The surface that the binder covered on its target, a polyketide cyclase from Bacillales, consisted mostly of β-strands, together with a short loop. It offered a mixture of hydrophobic side chains, charged groups of both signs and exposed backbone. Every structure described here was modelled, and every effect on binding came from a computed assessment of the interface rather than from an experiment.

The target sequence was: MATIRKEIVIKANAKHVWDAVSDIGAVHQRFVPGYTLDTRLDGDDRILFFPHGGVVRERIVSVDEGTHRLAYSVIEGSNPPLIHHHASFQVFAANDNESILVWITDFLPKHTEPEMRIRIDRASQVIKQTIENEVRKSNPIQEEK

The starting design, an 89-residue minibinder, was: SGLTIEELIDALLKLVVLRMRNRNDKEKVRFYMEKFAKTLFDLKRKVKESGEKKFIPKLKDWIFYFANVRKEYGLDEFKDAEKELFKGQ

The binder's first helix lay across target residues R40, D42, I47 and F49 and extended to V55, R57 and E76. Its third helix met the target at F49, H52, G53 and V55. Each variant was made from, and compared with, the best design up to that point, termed the template.

The first swap, L13K, replaced a helix 1 leucine that rested against target R40 and F49. Once it was in the sequence, predicted affinity was much higher. The lysine kept both contacts and formed a salt bridge with target D38, which probably outweighed its proximity to the positive R40 in this setting. This variant became the template.

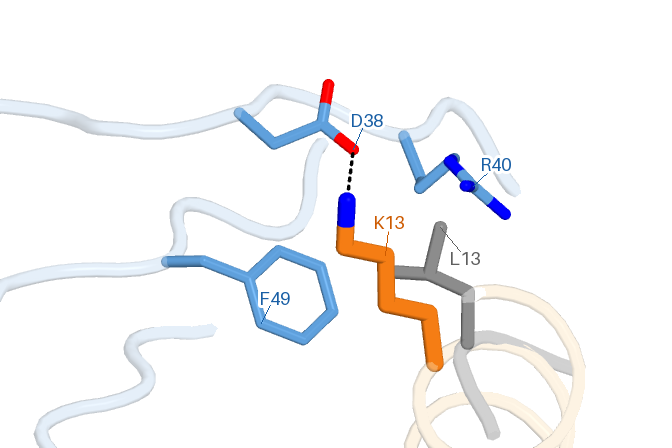
Binder swap L13K beside target D38, R40 and F49, with the old side chain in gray, the new one in orange and target residues in blue. The close-ups each come from a single predicted structure, whose polar contacts are dashed; only those that persist from model to model count as bonds in the text.

In helix 3, W62F exchanged a tryptophan that lay against target F49. The variant's modelled binding fell far short of the template's, and it could not be placed reliably on the target. The smaller ring may have left F49 too little cover, given the binder residues then around it.

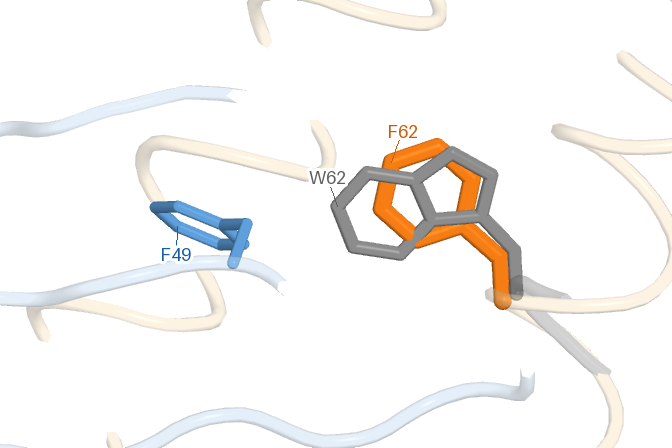
W62F near target F49, with the variant laid onto the template's pose.

R19K and M20D together altered two helix 1 residues, an arginine paired with target E76 and a methionine spanning target I47, V55, R57 and E76. The result was likely a far poorer binder than the template. No dependable complex emerged. A carboxylate would plausibly be costly beside I47 and V55, although the two swaps were not separated.

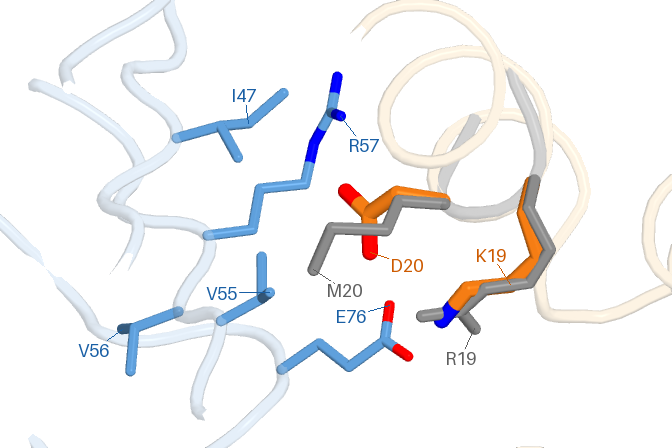
M20D and R19K superimposed on the template's pose, with target I47, V55, V56, R57 and E76.

M20H changed the same methionine, this time alongside Y73R, at a helix 3 tyrosine that only grazed target E76. In the prediction, the pair appeared to impair binding severely, and the binder's position was uncertain. A rigid, polar imidazole may have been a poor substitute for a flexible hydrophobic chain, though the arginine could also have contributed.

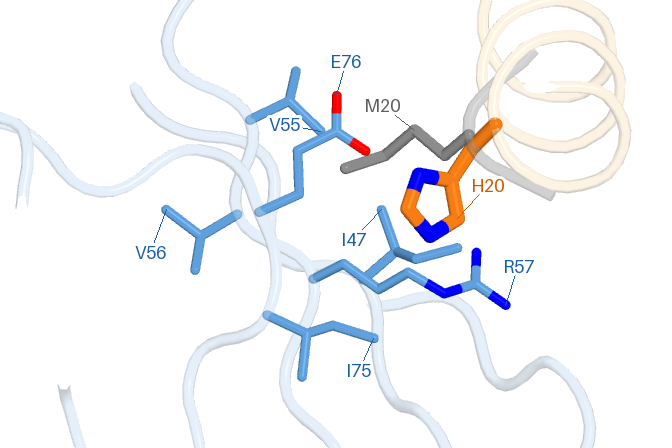
M20H laid onto the template's pose, among target I47, V55, V56, R57, I75 and E76.

The next variant combined R23K and D61M. The binder's loop residue R23 touched target E76 but lay near the like charges of R57 and R59, while D61, in helix 3, met target P51 and hydrogen-bonded to the H52 backbone. With both swaps, the binder was expected to bind more avidly than the template. K23 formed a salt bridge with E76, and M61 settled against target L37, F49, F50 and P51. Binder K58 also paired with target D38, while binder R19 lost its bridge to E76. The added hydrophobic contact was a plausible cause, but neither swap could be credited alone. Both were carried forward.

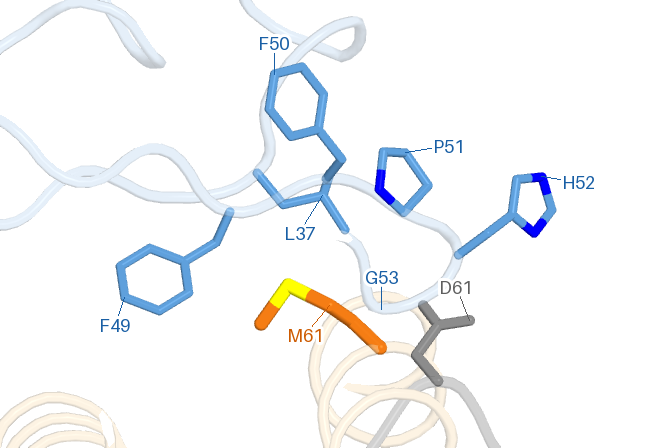
D61M with target L37, F49, F50, P51, H52 and G53.

D10Q and Y65M replaced a helix 1 aspartate bridged to target R40 and a helix 3 tyrosine lying on target V55. With these in the sequence, computed affinity was much lower, and no binding mode could be assigned with confidence. Loss of the charge pair, the aromatic ring or both may have been responsible.

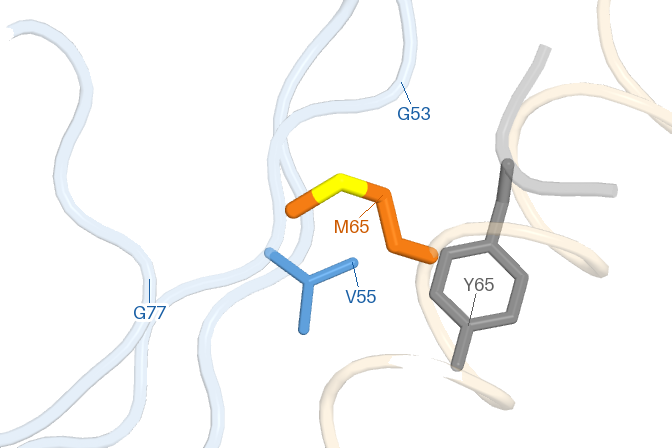
Y65M with target G53, V55 and G77.

M61R exchanged the binder methionine that now contacted target L37, F49, F50 and P51. In predicted binding, this variant underperformed the template by a wide margin. It yielded no trustworthy arrangement, presumably because a charged guanidinium group was ill suited to that nonpolar patch.

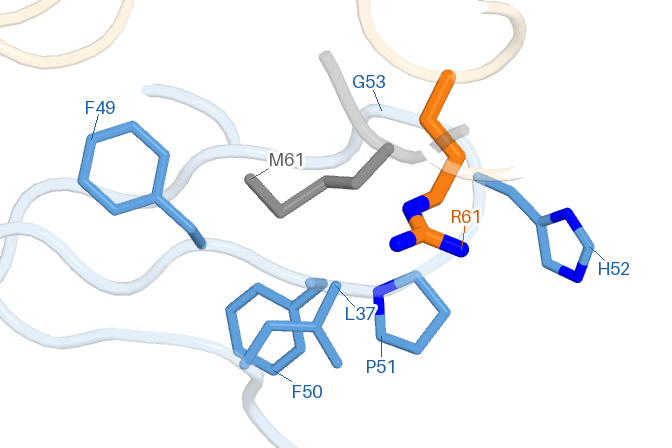
M61R with target L37, F49, F50, P51, H52 and G53.

M20I was a single swap at the binder methionine, which in this template lay on target I47, V55 and E76. It likely made a much poorer binder. The isoleucine only brushed those residues and R57, and binder M61 lost contact with target F50. Hydrophobicity alone thus seemed insufficient, since the β-branched side chain lacked methionine's reach.

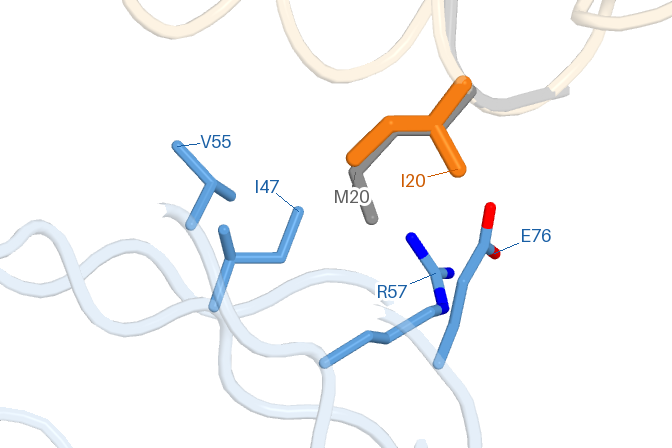
M20I with target I47, V55, R57 and E76.

V17A and F64L changed a helix 1 valine in light contact with target R40, D42 and I47, and a helix 3 phenylalanine set against target H52. Together they appeared to weaken modelled binding greatly, leaving the complex poorly defined. Trimming both helices at once may have removed too much contact surface.

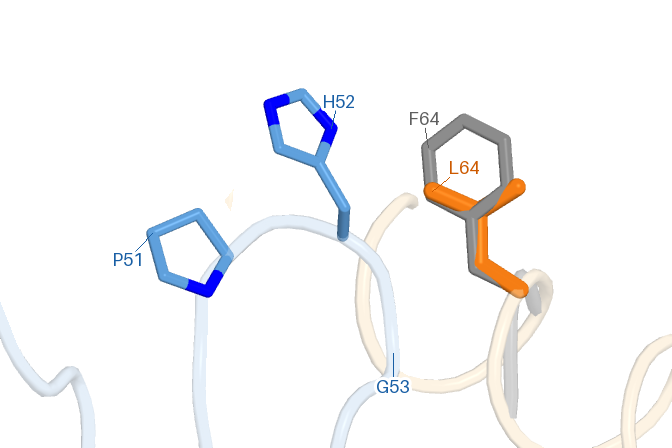
F64L placed on the template's pose, beside target P51, H52 and G53.

M20F and F64N altered the binder's methionine over target I47, V55 and E76 and its ring against target H52. This binder was expected to bind far less avidly than the template. It had no reliable placement, so a poor fit of the new ring and loss of the old one both remained possible explanations.

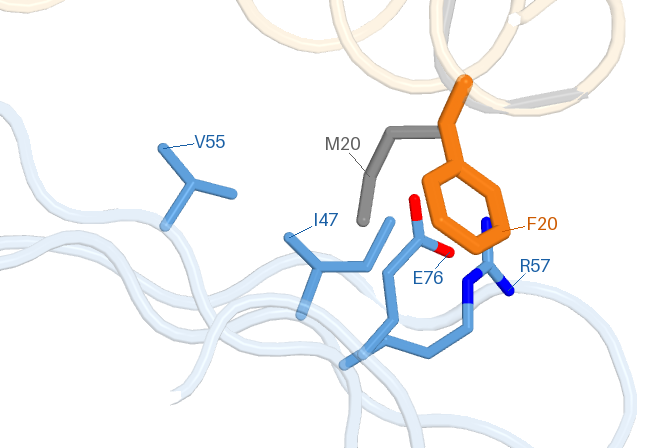
M20F overlaid on the template's pose, with target I47, V55, R57 and E76.

R21E reversed the charge of a helix 1 arginine that formed a salt bridge with target D42. Once it was introduced, predicted affinity was essentially unchanged. The glutamate sat near the like charge of D42, and binder M20 lost its contact with target I47, so the contacts did not explain this tolerance. The template was retained.

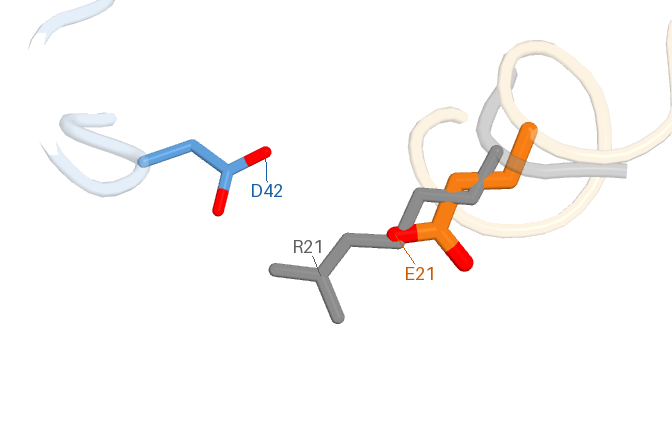
R21E beside target D42.

K13D and V17E placed two acids in helix 1, where the lysine had touched target R40 and F49 and bridged to D38, and the valine had skimmed R40, D42 and I47. The variant's computed binding lagged far behind the template's. The binder adopted a different pose, with D13 hydrogen-bonded to the backbone of target H52 and G53, and E17 against target L37. Repulsion from the target's D38 and D42 may have disfavored the original placement.

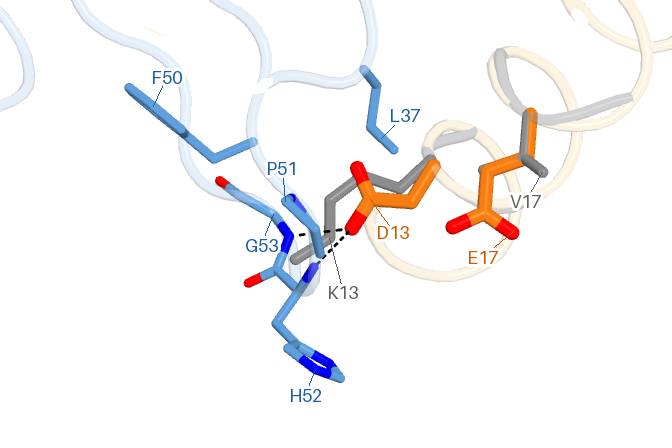
K13D and V17E with target L37, F50, P51, H52 and G53, the template being laid onto the variant's pose.

N68Q lengthened a helix 3 asparagine that lightly touched target H52, G53 and G54. This was likely a poorer binder than the template. The glutamine made hydrogen bonds to the H52 and G53 backbone, but binder K23 lost its salt bridge with target E76. Accommodating the longer amide may have disturbed the fit elsewhere.

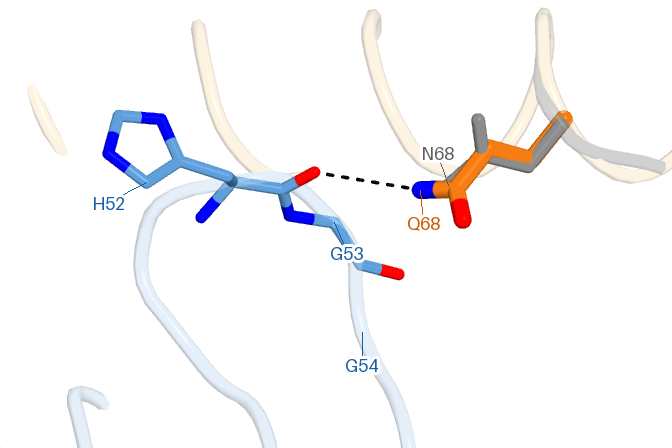
N68Q with target H52, G53 and G54.

W62F was then made in the current template, where the binder's tryptophan still rested on target F49. Here the swap appeared to improve predicted binding. The phenylalanine kept the F49 contact, while binder V16 gained packing against target V55 and binder K23 against E76. Packing of binder K13 on R40 and of binder M61 on P51 was lost. Only R23K and D61M distinguished this variant from the earlier W62F, so one possibility was that M61 now helped cover F49 and let the smaller ring seat well. The variant became the template.

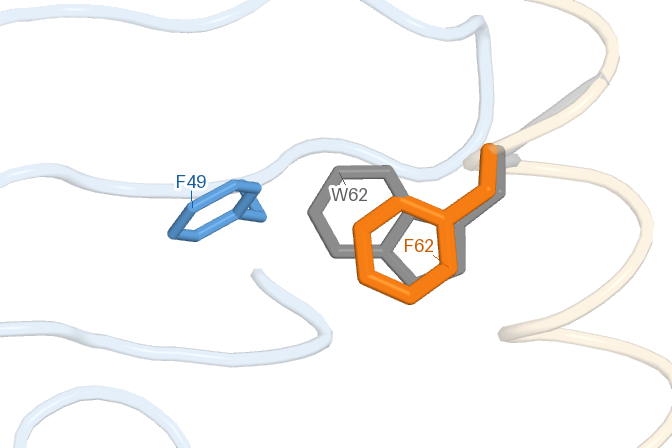
W62F beside target F49.

M20Y put an aromatic side chain in place of the binder methionine contacting target I47, V55 and E76. The resulting binder was expected to bind much less avidly than the template. The tyrosine lay against target R57 and E76 but no longer on I47 or V55, suggesting that the bulky ring could not fit the hydrophobic part of this site.

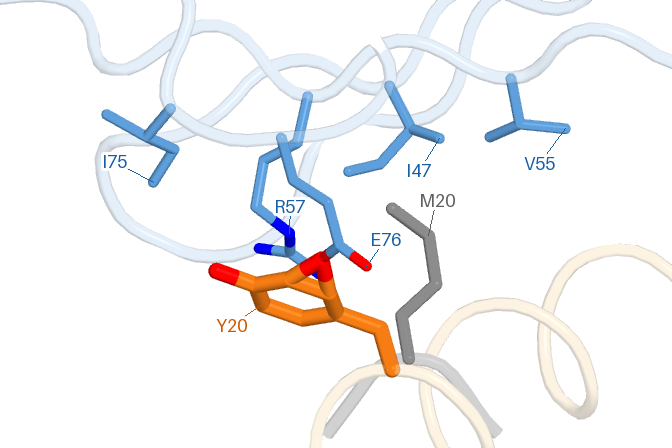
M20Y with target I47, V55, R57, I75 and E76.

M20N and F64S introduced small polar residues at that methionine and at the binder phenylalanine on target H52. With both in place, modelled affinity was far lower. S64 still met H52, but N20 scarcely reached target V55 and R57. Binder M61 also lost target F50, and binder N68 lost its hydrogen bond to the G53 backbone. Reduced hydrophobic burial was a likely cause, though it could not be apportioned between the swaps.

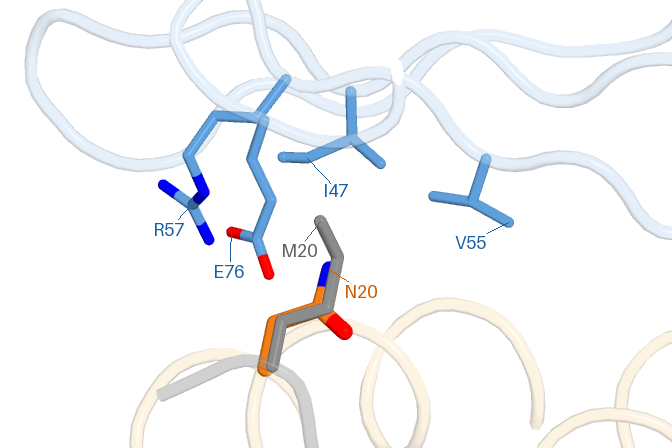
M20N with target I47, V55, R57 and E76.

M20Q and K23R changed the same methionine and the binder's loop lysine, which was bridged to target E76. The variant's predicted binding fell well below the template's, and its orientation was unresolved. Glutamine, although close to methionine in length, may have been too polar, and arginine may have restored repulsion from target R57 and R59.

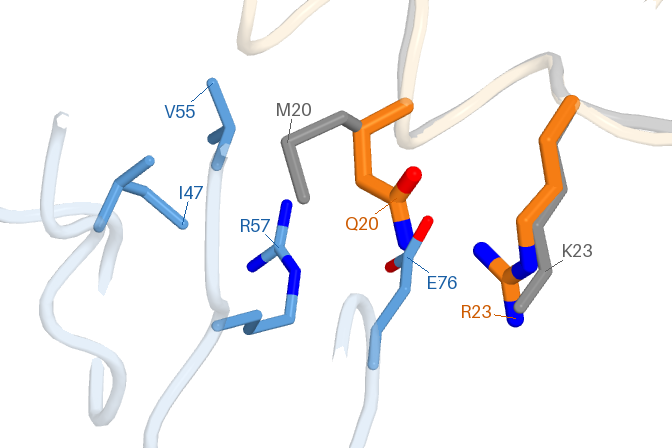
M20Q and K23R laid onto the template's pose, with target I47, V55, R57 and E76.

D10R and K13L replaced two charged helix 1 residues, the aspartate paired with target R40 and the lysine that lay on target F49 and paired with D38. This binder was likely on par with the template in predicted affinity. R10 made only glancing contact with R40, while L13 rested on D38, R40 and F49. Leucine packing may have offset the lost salt bridges, particularly as binder K58 now offered D38 another partner. Neither swap was kept.

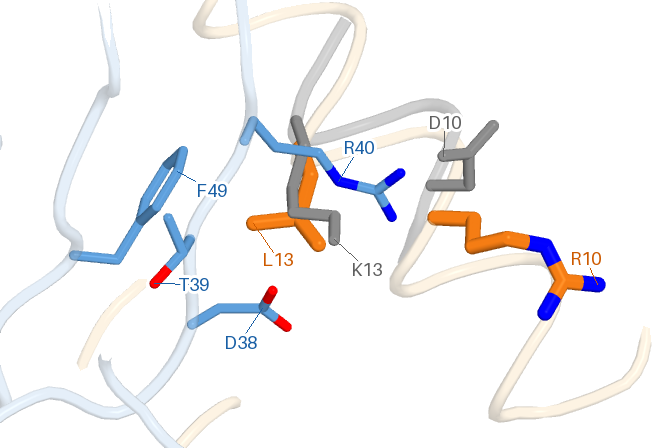
K13L and D10R with target D38, T39, R40 and F49.

The best design overall carried L13K, R23K, D61M and W62F. It ranked far above the starting design in predicted binding, and its interface was modelled with confidence. Its sequence was: SGLTIEELIDALKKLVVLRMRNKNDKEKVRFYMEKFAKTLFDLKRKVKESGEKKFIPKLKMFIFYFANVRKEYGLDEFKDAEKELFKGQ

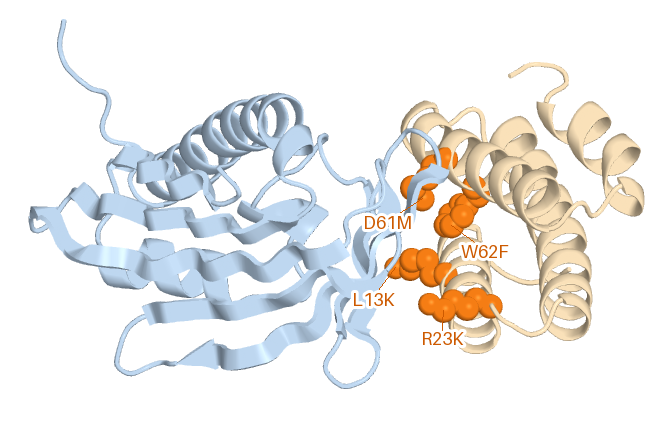
The whole final complex, with the target in pale blue, the binder in pale orange and the side chains that differ from the start as orange spheres.

Taken together, the predictions favored a binder that covered the target's hydrophobic strand residues with closely fitting nonpolar side chains. The clearest preference was for methionine at binder position 20, over target I47 and V55. Isoleucine and tyrosine each fared much worse there, as did every double swap that removed it. Around target F49, the favored binder residues were V16, a methionine rather than a charged residue at 61, and phenylalanine at 62, the last only once K23 and M61 were present. The binder's aromatic F64 and Y65, against target H52 and V55, were best retained, although neither was changed alone, and asparagine was preferred to glutamine at 68.

Around this core, the favored design set binder K13 and K58 against target D38, binder K23 against E76 and binder D10 against R40. These charge pairs were not all essential, since the models tolerated reversal at binder position 21 and the joint exchange of positions 10 and 13. The predictions argued chiefly against acids at both binder positions 13 and 17, arginine at 61, and branched, aromatic or polar replacements for the methionine at 20.